The target is a DUF732 domain-containing protein from Cyanophyceae.

Target sequence: MRRYLLALSFAGCLAIAVPPQVHSQSNVLDPVRPKNSPLAKSMCDQFRKLNAQGISAKSQASISSLASSQGLSYIDADVRTTYVIAIHCSTVF

Starting nanobody, numbered sequentially along the chain: QLQLVESGGGLVQAGGSMRLSCAASRNIGSYLMGWHRQAPGKQRELVAKIYGGVTGYADSVKGRFTISRDNTKNTVYLQMNSLKVEDTAVYYCAALGFGSHFPYWGQGTQVTVSS

Predicted complex (target, then binder):
Amino acid sequence: MRRYLLALSFAGCLAIAVPPQVHSQSNVLDPVRPKNSPLAKSMCDQFRKLNAQGISAKSQASISSLASSQGLSYIDADVRTTYVIAIHCSTVF
Amino acid sequence: QLQLVESGGGLVQAGGSMRLSCAASRNIGSYLMGWHRQAPGKQRELVAKIYGGVTGYADSVKGRFTISRDNTKNTVYLQMNSLKVEDTAVYYCAALGFGSHFPYWGQGTQVTVSS
């Protein structure tokens, strides 16, 4: 019966709330950044089909569908969509 | 409602240069802006686009055409250099905003490149 109490230094940052002060564009854009990204190619194909029906790839319905299917917020889906249109989809607008 | 008015088209000799302007009725800083063209007997094709400093070009115009914008004048430009007869088309300005269901289109300006 005698215990040692030597625990004064806590650097345990355990339940770390990383403040999302800046939304990291790398998480949103990284899957579609490579020139041959399978996700970007799939998105371009979908956007071409929408454009053939007279529907913009940036329509609310298109972005909401992508947000749901890709597990993104609406804003992040719009950012990813805009990047894919701007960089990968030569015939999409 | 956004209105787009193209200007600067006309007749130019092959190898020449021309600058198109697209004047917008509102601030365009939040819009995806684009230039499209439609040649006789062909489908309308995207030529160039710009959003947030990111630009894209059709392969047929890379190195010859430059898209730019001046947000203080609500204007988008297409600088066209080393023009070819194949560049002959009606050129359309387009704008796509967040939450828009359809792009806004201008009425177009004719560009004719003679040999």
């Amino acid at each position: 019966m005698r215990r040692y109490l030597l625990a004064l230094s806590f650097a345990g940052c355990l339940a770390i709330a990383v403040p999302p002060q800046v939304h990291s564009q790398s998480n949103v854009l990284d899957p579609v950044r490579p020139k041959n990204s399978p996700l970007a190619k799939s998105m371009c194909d979908q956007f071409r089909k929408l454009n053939a029906q007279g529907i913009s790839a940036k329509s609310q319905a298109s972005i909401s569908s992508l947000a749901s299917s890709q597990g993104l917020s609406y804003i992040d889906a719009d950012v990813r969509t805009t990047y894919v249109i701007a960089i990968h989809c030569s015939t999409v607008f | 409602q956004l209105q787009l008015v193209e200007s600067g088209g006309g007749l130019v000799q092959a190898g020449g240069s021309m600058r198109l302007s697209c004047a917008a009725s509102r601030n365009i800083g939040s819009y995806l802006m684009g230039w499209h063209r439609q040649a006789p007997g062909k489908q309308r094709e995207l030529v160039a686009k710009i959003y947030g400093g990111v630009t894209g070009y059709a392969d047929s115009v890379k190195g010859r055409f430059t898209i730019s914008r001046d947000n203080t004048k609500n204007t988008v430009y297409l600088q066209m250099n080393s023009l070819k007869v194949e560049d002959t088309a009606v050129y359309y300005c387009a704008a796509l905003g967040f939450g828009s269901h359809f792009p806004y289109w201008g009425q177009g300006t004719q560009v004719t490149v003679s040999s």

All structures and binding effects described here come from a prediction model, not from experiments.

The first mutant changes the binder's tyrosine 51 to arginine and threonine 55 to tyrosine, both in CDR2, and is inferior to the starting design by the score. Tyr51 originally rests against target Thr82, while Thr55 has no stable partner. The model cannot place the mutant reliably, so there are no new contacts to inspect. A flexible, charged arginine may be a poor replacement for a ring lying against a helix, but either substitution could be responsible. The starting design remains the template, the sequence on which new mutants are built.

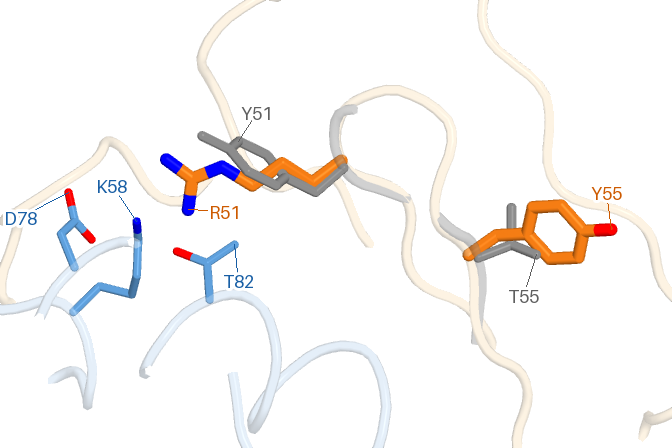
Tyrosine 51 to arginine and threonine 55 to tyrosine near target Lys58, Asp78 and Thr82, with old side chains in gray, new ones in orange and target residues in blue. Here and below, any dashes link polar atoms that lie close in one sampled model; the text follows the consensus of the predictions, so the two can differ.

Changing tyrosine 51 to phenylalanine, together with serine 100 to glutamine in CDR3, gives a predicted gain. Without its hydroxyl, the ring at 51 sits against target Ala86 instead of Thr82, a sensible match of two nonpolar groups. Position 100 only grazes target Lys58, both before and after. Elsewhere, binder Phe98 moves from target Asp78 to Thr82, and binder His101 gains a hydrogen bond to the backbone of target Lys58. The benefit may come from this wider resettling, and it cannot be assigned to one substitution. Both enter the template.

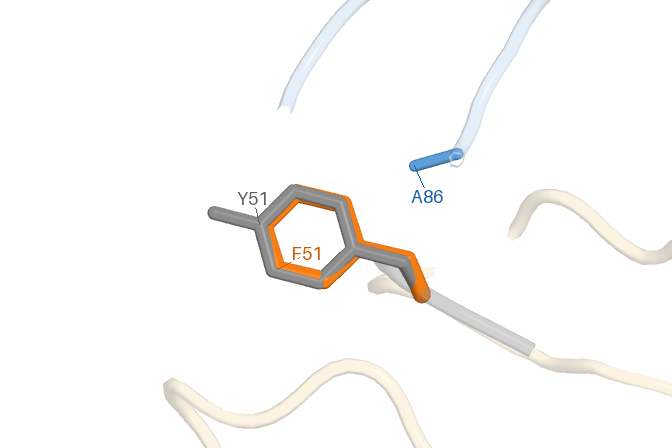
Tyrosine 51 to phenylalanine beside target Ala86.

In CDR3, alanine 94 to phenylalanine with leucine 96 to isoleucine produces a large predicted loss. Both original residues touch target Phe93, and Leu96 also lies against target Lys58. The mutant has no dependable binding pose. My reading is that a ring at 94 could occupy the space the target's own ring needs, while the different branching of isoleucine could disturb the fit beside it. Neither is kept.

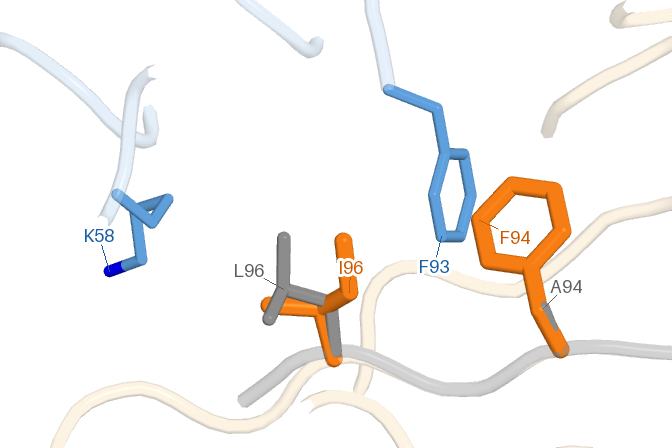
Alanine 94 to phenylalanine and leucine 96 to isoleucine, with target Lys58 and Phe93.

Lysine 49 to aspartate, alone in CDR2, is far inferior by the score. In the template, Lys49 hydrogen bonds to the backbone of target Ile85, Cys89 and Val92 and lies against Ser90 and Phe93. Here a target helix gives way to a loop, a setting where exposed carbonyl oxygens typically welcome a positive amino group. Aspartate is shorter, negative and unable to donate those bonds, which probably explains why the model finds no convincing complex. Lys49 stays.

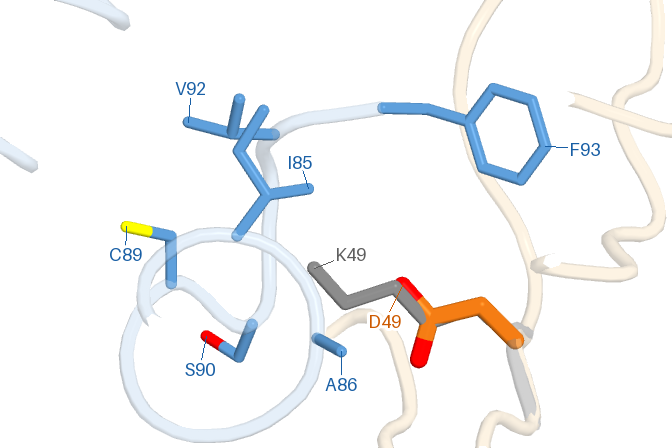
Lysine 49 to aspartate among target Ile85, Cys89, Ser90, Val92 and Phe93.

The next mutant pairs lysine 49 to leucine with histidine 101 to threonine in CDR3, and the result is a large predicted loss. Leucine offers hydrocarbon but none of lysine's hydrogen bonding. His101 has its own network, bonding to target Ser56 through its main chain, to the backbone of Lys58 and to Tyr74, while also touching Ser59 and Gln60. With two polar sites altered and no trustworthy pose, the damage cannot be divided between them. The template is unchanged.

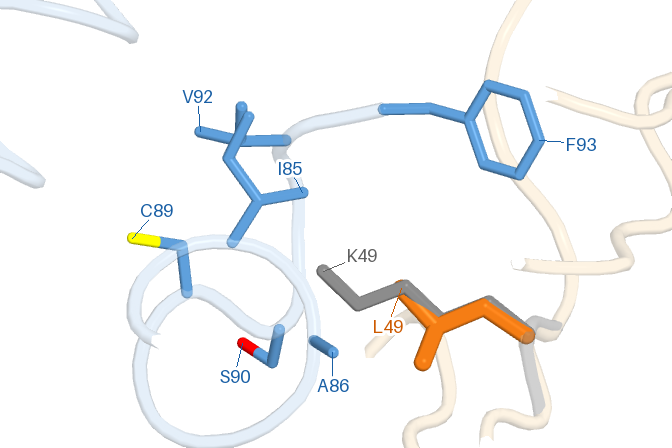
Lysine 49 to leucine, shown with target Ile85, Cys89 and Val92.

Lysine 49 to phenylalanine on its own also comes out far inferior by the score, and is dropped. The mutant's placement is uncertain, but a phenyl ring cannot reproduce the bonds to the backbone of target Ile85, Cys89 and Val92. Since an uncharged residue fares badly too, the aspartate result is unlikely to reflect repulsion alone. The simplest shared explanation is the missing amino group on its long, flexible arm.

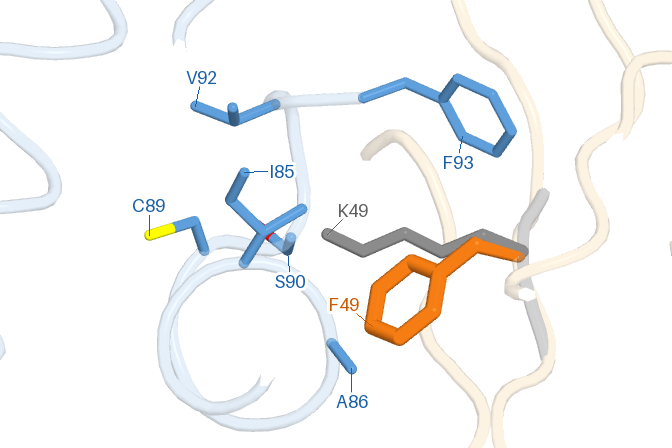
Lysine 49 to phenylalanine near target Ile85, Ala86, Cys89 and Val92.

A predicted loss follows from phenylalanine 51 to leucine plus valine 54 to glutamate. In the template these CDR2 residues cover neighboring spots on the target helix, Phe51 on Ala86 and Val54 on Ile87. The mutant does not settle into a clear pose. Leucine may cover less of this nonpolar patch, and glutamate would bring a charge next to an isoleucine, so both are plausible causes. Neither is carried forward.

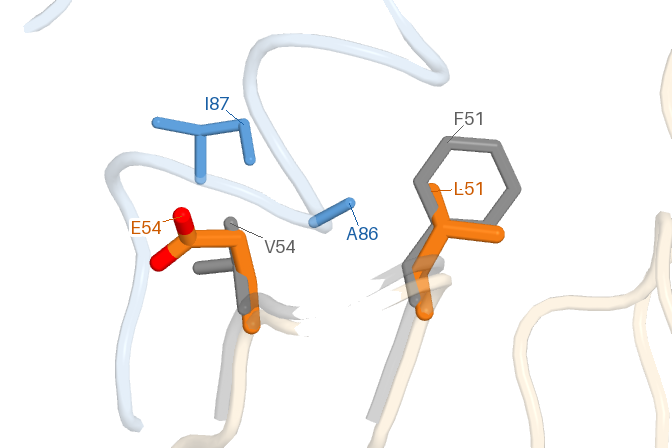
Phenylalanine 51 to leucine and valine 54 to glutamate beside target Ala86 and Ile87.

With phenylalanine 98 to glycine and glutamine 100 to glycine, the design is far inferior by the score. Phe98 had been pressed against target Val79 and Thr82, whereas Gln100 only brushed Lys58. Removing the ring takes away packing surface, and the new glycines join those at 97 and 99 to make a stretch of CDR3 that is probably very floppy. Either effect could explain the lack of a reliable complex, and the template stands.

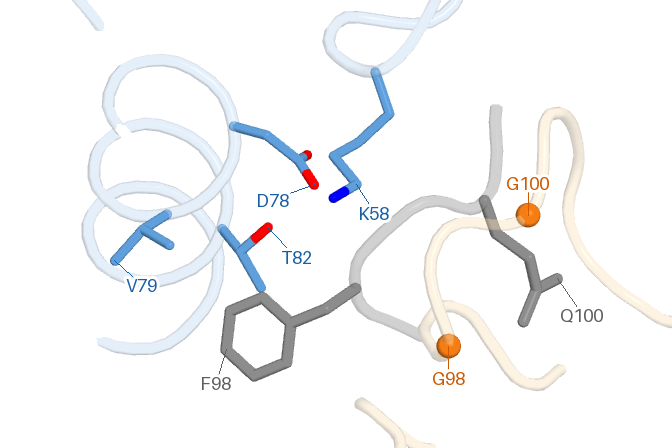
Phenylalanine 98 to glycine and glutamine 100 to glycine, with target Lys58, Asp78, Val79 and Thr82.

Proline 103 to leucine, a single substitution near the end of CDR3, brings a predicted loss. Pro103 is one of several binder residues surrounding target Phe93, and with leucine there the model is unsure how the proteins meet. Being hydrophobic is apparently not enough at this position. Proline's compact ring may fit better, or its restricted backbone may hold the loop in shape, and it is retained.

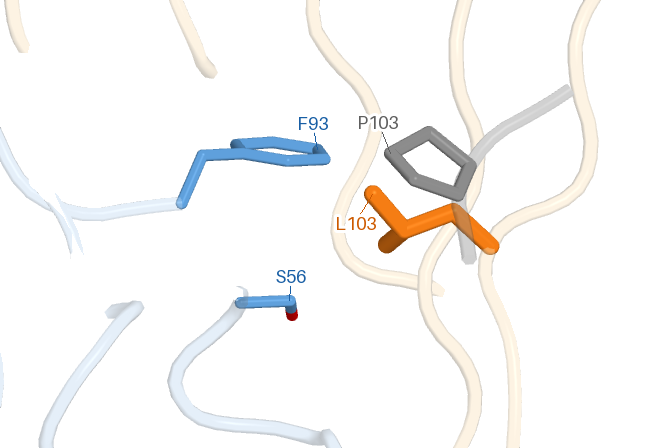
Proline 103 to leucine near target Ser56 and Phe93.

Methionine 33 to isoleucine in CDR1, combined with phenylalanine 98 to alanine, is inferior by the score. Met33 has only marginal contact with target Phe93, so any effect there may act through the nanobody's own packing. Alanine is likely too small to cover target Val79 and Thr82 as Phe98 does. That agrees with the glycine mutant, although there is no firm pose and neither mutant isolates position 98. Both substitutions are discarded.

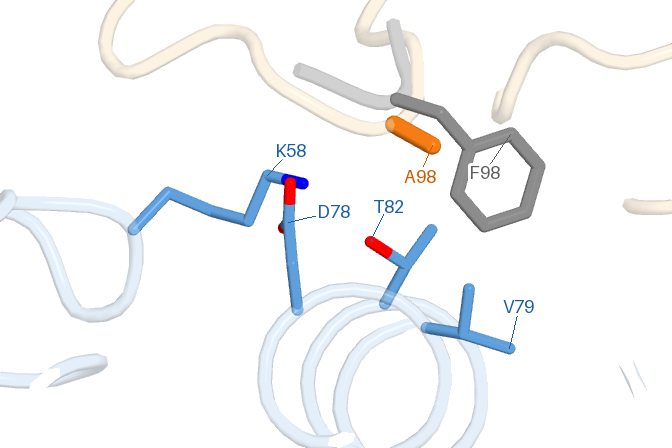
Phenylalanine 98 to alanine, shown with target Lys58, Asp78, Val79 and Thr82.

Changing phenylalanine 51 to tyrosine along with alanine 95 to isoleucine in CDR3 leads to a large predicted loss. In the template, Phe51 meets target Ala86 and Ala95 hardly reaches target Phe93, while the mutant's contacts cannot be read with confidence. Tyrosine at 51 was compatible with a defined interface in the starting design, so I suspect crowding by the bulkier Ile95, though this pair cannot establish it. The template keeps Phe51 and Ala95.

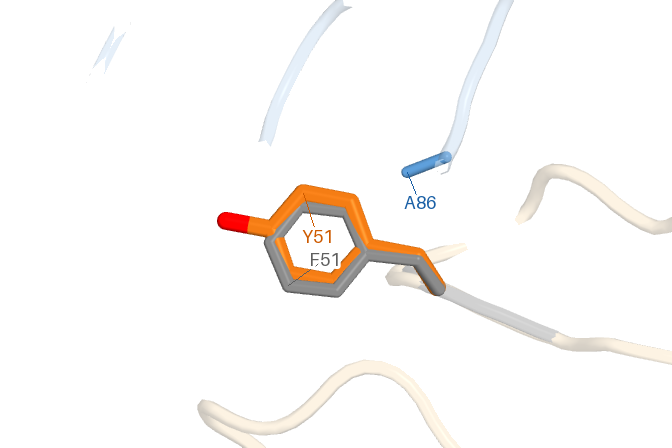
Phenylalanine 51 to tyrosine next to target Ala86.

Glycine 99 to phenylalanine, alone in CDR3, is far superior by the score. Gly99 offered just a main-chain hydrogen bond to target Asp78. Phe99 preserves that bond and lays its ring across target Ile75, Asp78 and Val79. Meanwhile binder Phe51 picks up target Ile87, and binder His101 loses its contact with target Gln60. The gain belongs to this one substitution, most likely because it covers more nonpolar helix surface without giving up the existing bond. This mutant becomes the template.

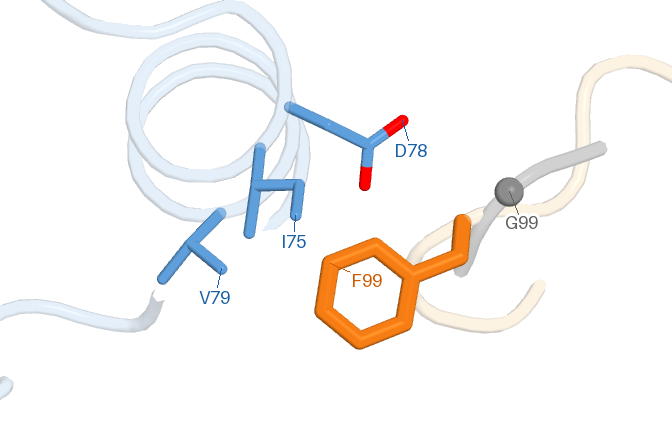
Glycine 99 to phenylalanine with target Ile75, Asp78 and Val79.

Leucine 32 to glutamate in CDR1 and phenylalanine 98 to methionine together cause a large predicted loss. Leu32 had been nestled against target Ala86 and Phe93, and Phe98 against Val79 and Thr82. No credible arrangement emerges for the mutant. Burying a carboxylate among nonpolar groups should be costly, and flexible methionine may not replace a flat ring, but their effects are not separated here. Neither is adopted.

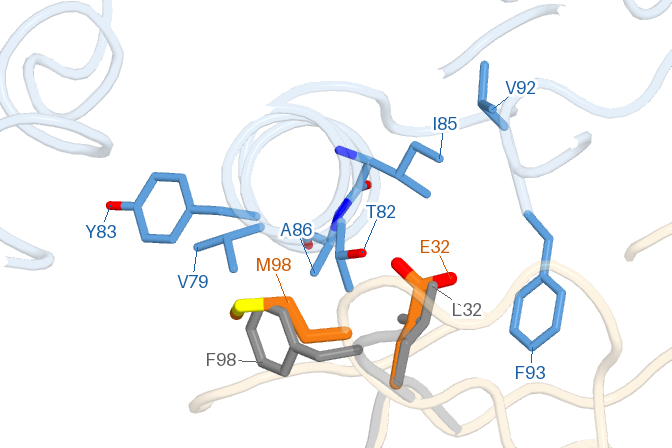
Leucine 32 to glutamate and phenylalanine 98 to methionine near target Val79, Thr82, Ala86 and Phe93.

The mutant carrying glutamine 100 to tyrosine and histidine 101 to tyrosine is far inferior by the score. Gln100 only skims target Lys58 and Asp78, while His101 hydrogen bonds to the backbone of target Lys58 and both bonds to and rests on Tyr74. The model cannot position the double tyrosine version with any certainty. Two large adjacent rings may crowd this edge of the interface or reshape CDR3, and the template stays as it is.

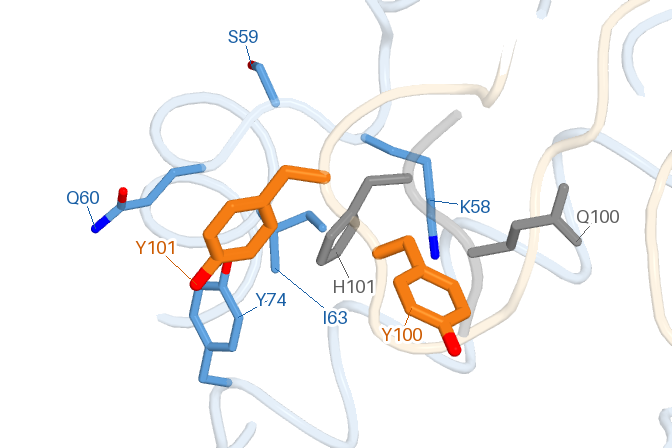
Glutamine 100 to tyrosine and histidine 101 to tyrosine, with target Lys58, Gln60 and Tyr74.

Leucine 32 to isoleucine with histidine 101 to proline yields a predicted gain. Ile32 holds on to target Ala86 and Phe93 and adds Ile85, extending the nonpolar contact. Pro101 gives up histidine's hydrogen bonds and makes only glancing contact with target Ser56 and Lys58, so those bonds appear dispensable in this setting. The contacts reveal no benefit from proline itself, though it might stiffen the loop. Both substitutions join the template, with the credit unresolved.

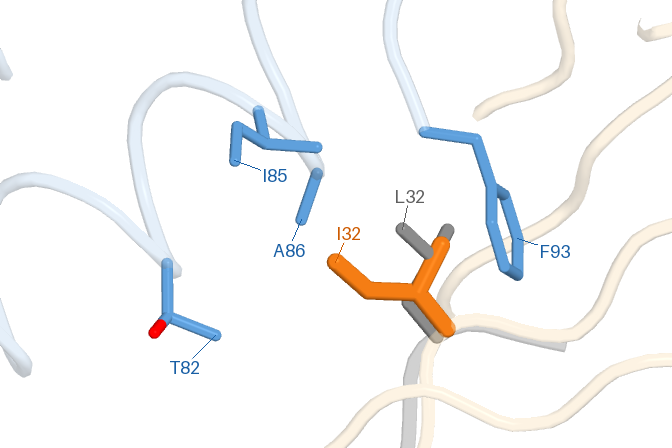
Leucine 32 to isoleucine beside target Thr82, Ile85, Ala86 and Phe93.

Lysine 49 to isoleucine plus glutamine 100 to aspartate gives a large predicted loss and is not kept. Isoleucine cannot supply the bonds that Lys49 makes to the backbone of target Ile85, Cys89 and Val92. Gln100 lies at the fringe of target Lys58 and Asp78, where an acid could meet attraction or repulsion. No pose is secure enough to tell, but the single substitutions at 49 suggest that losing the lysine would be sufficient.

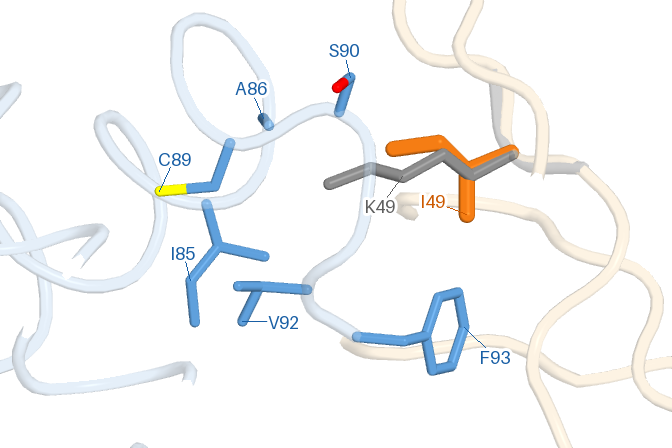
Lysine 49 to isoleucine among target Ile85, Cys89, Ser90 and Val92.

The best design overall carries leucine 32 to isoleucine, tyrosine 51 to phenylalanine, glycine 99 to phenylalanine, serine 100 to glutamine and histidine 101 to proline. It is far superior to the starting nanobody by the score, and its interface is predicted with confidence.

Final sequence: QLQLVESGGGLVQAGGSMRLSCAASRNIGSYIMGWHRQAPGKQRELVAKIFGGVTGYADSVKGRFTISRDNTKNTVYLQMNSLKVEDTAVYYCAALGFFQPFPYWGQGTQVTVSS

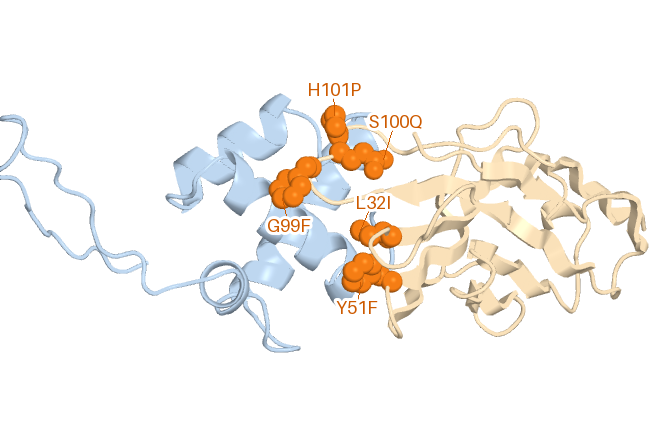
The whole final complex, with the target in pale blue, the binder in pale orange and side chains that differ from the start as orange spheres.

Against this target, the predictions favor a mostly nonpolar binder surface with one specific polar anchor. That anchor is binder Lys49, which reaches the target backbone where the helix ends. Along the target helix, they favor aromatic rings from the binder: Phe99 over Ile75, Asp78 and Val79, Phe98 over Val79 and Thr82, and Phe51 over Ala86 and Ile87, with binder Val54 alongside. Of these, Phe99 has the clearest support because it was introduced alone. Target Phe93 is surrounded by binder Ile32, Ala94, Leu96 and Pro103, plus framework His36 and Leu46. The binder's main chain adds hydrogen bonds from Gly97 to target Lys58 and from Phe99 to target Asp78.

The predictions argue against replacing the binder's Lys49 with an acidic or hydrophobic residue, or its Pro103 with leucine. On the less direct evidence of paired substitutions, they also disfavor charges at binder positions 32, 51 and 54, extra bulk at 94 and 95, removal of the ring at 98, and tyrosines at both 100 and 101, where the favored design makes only light contact.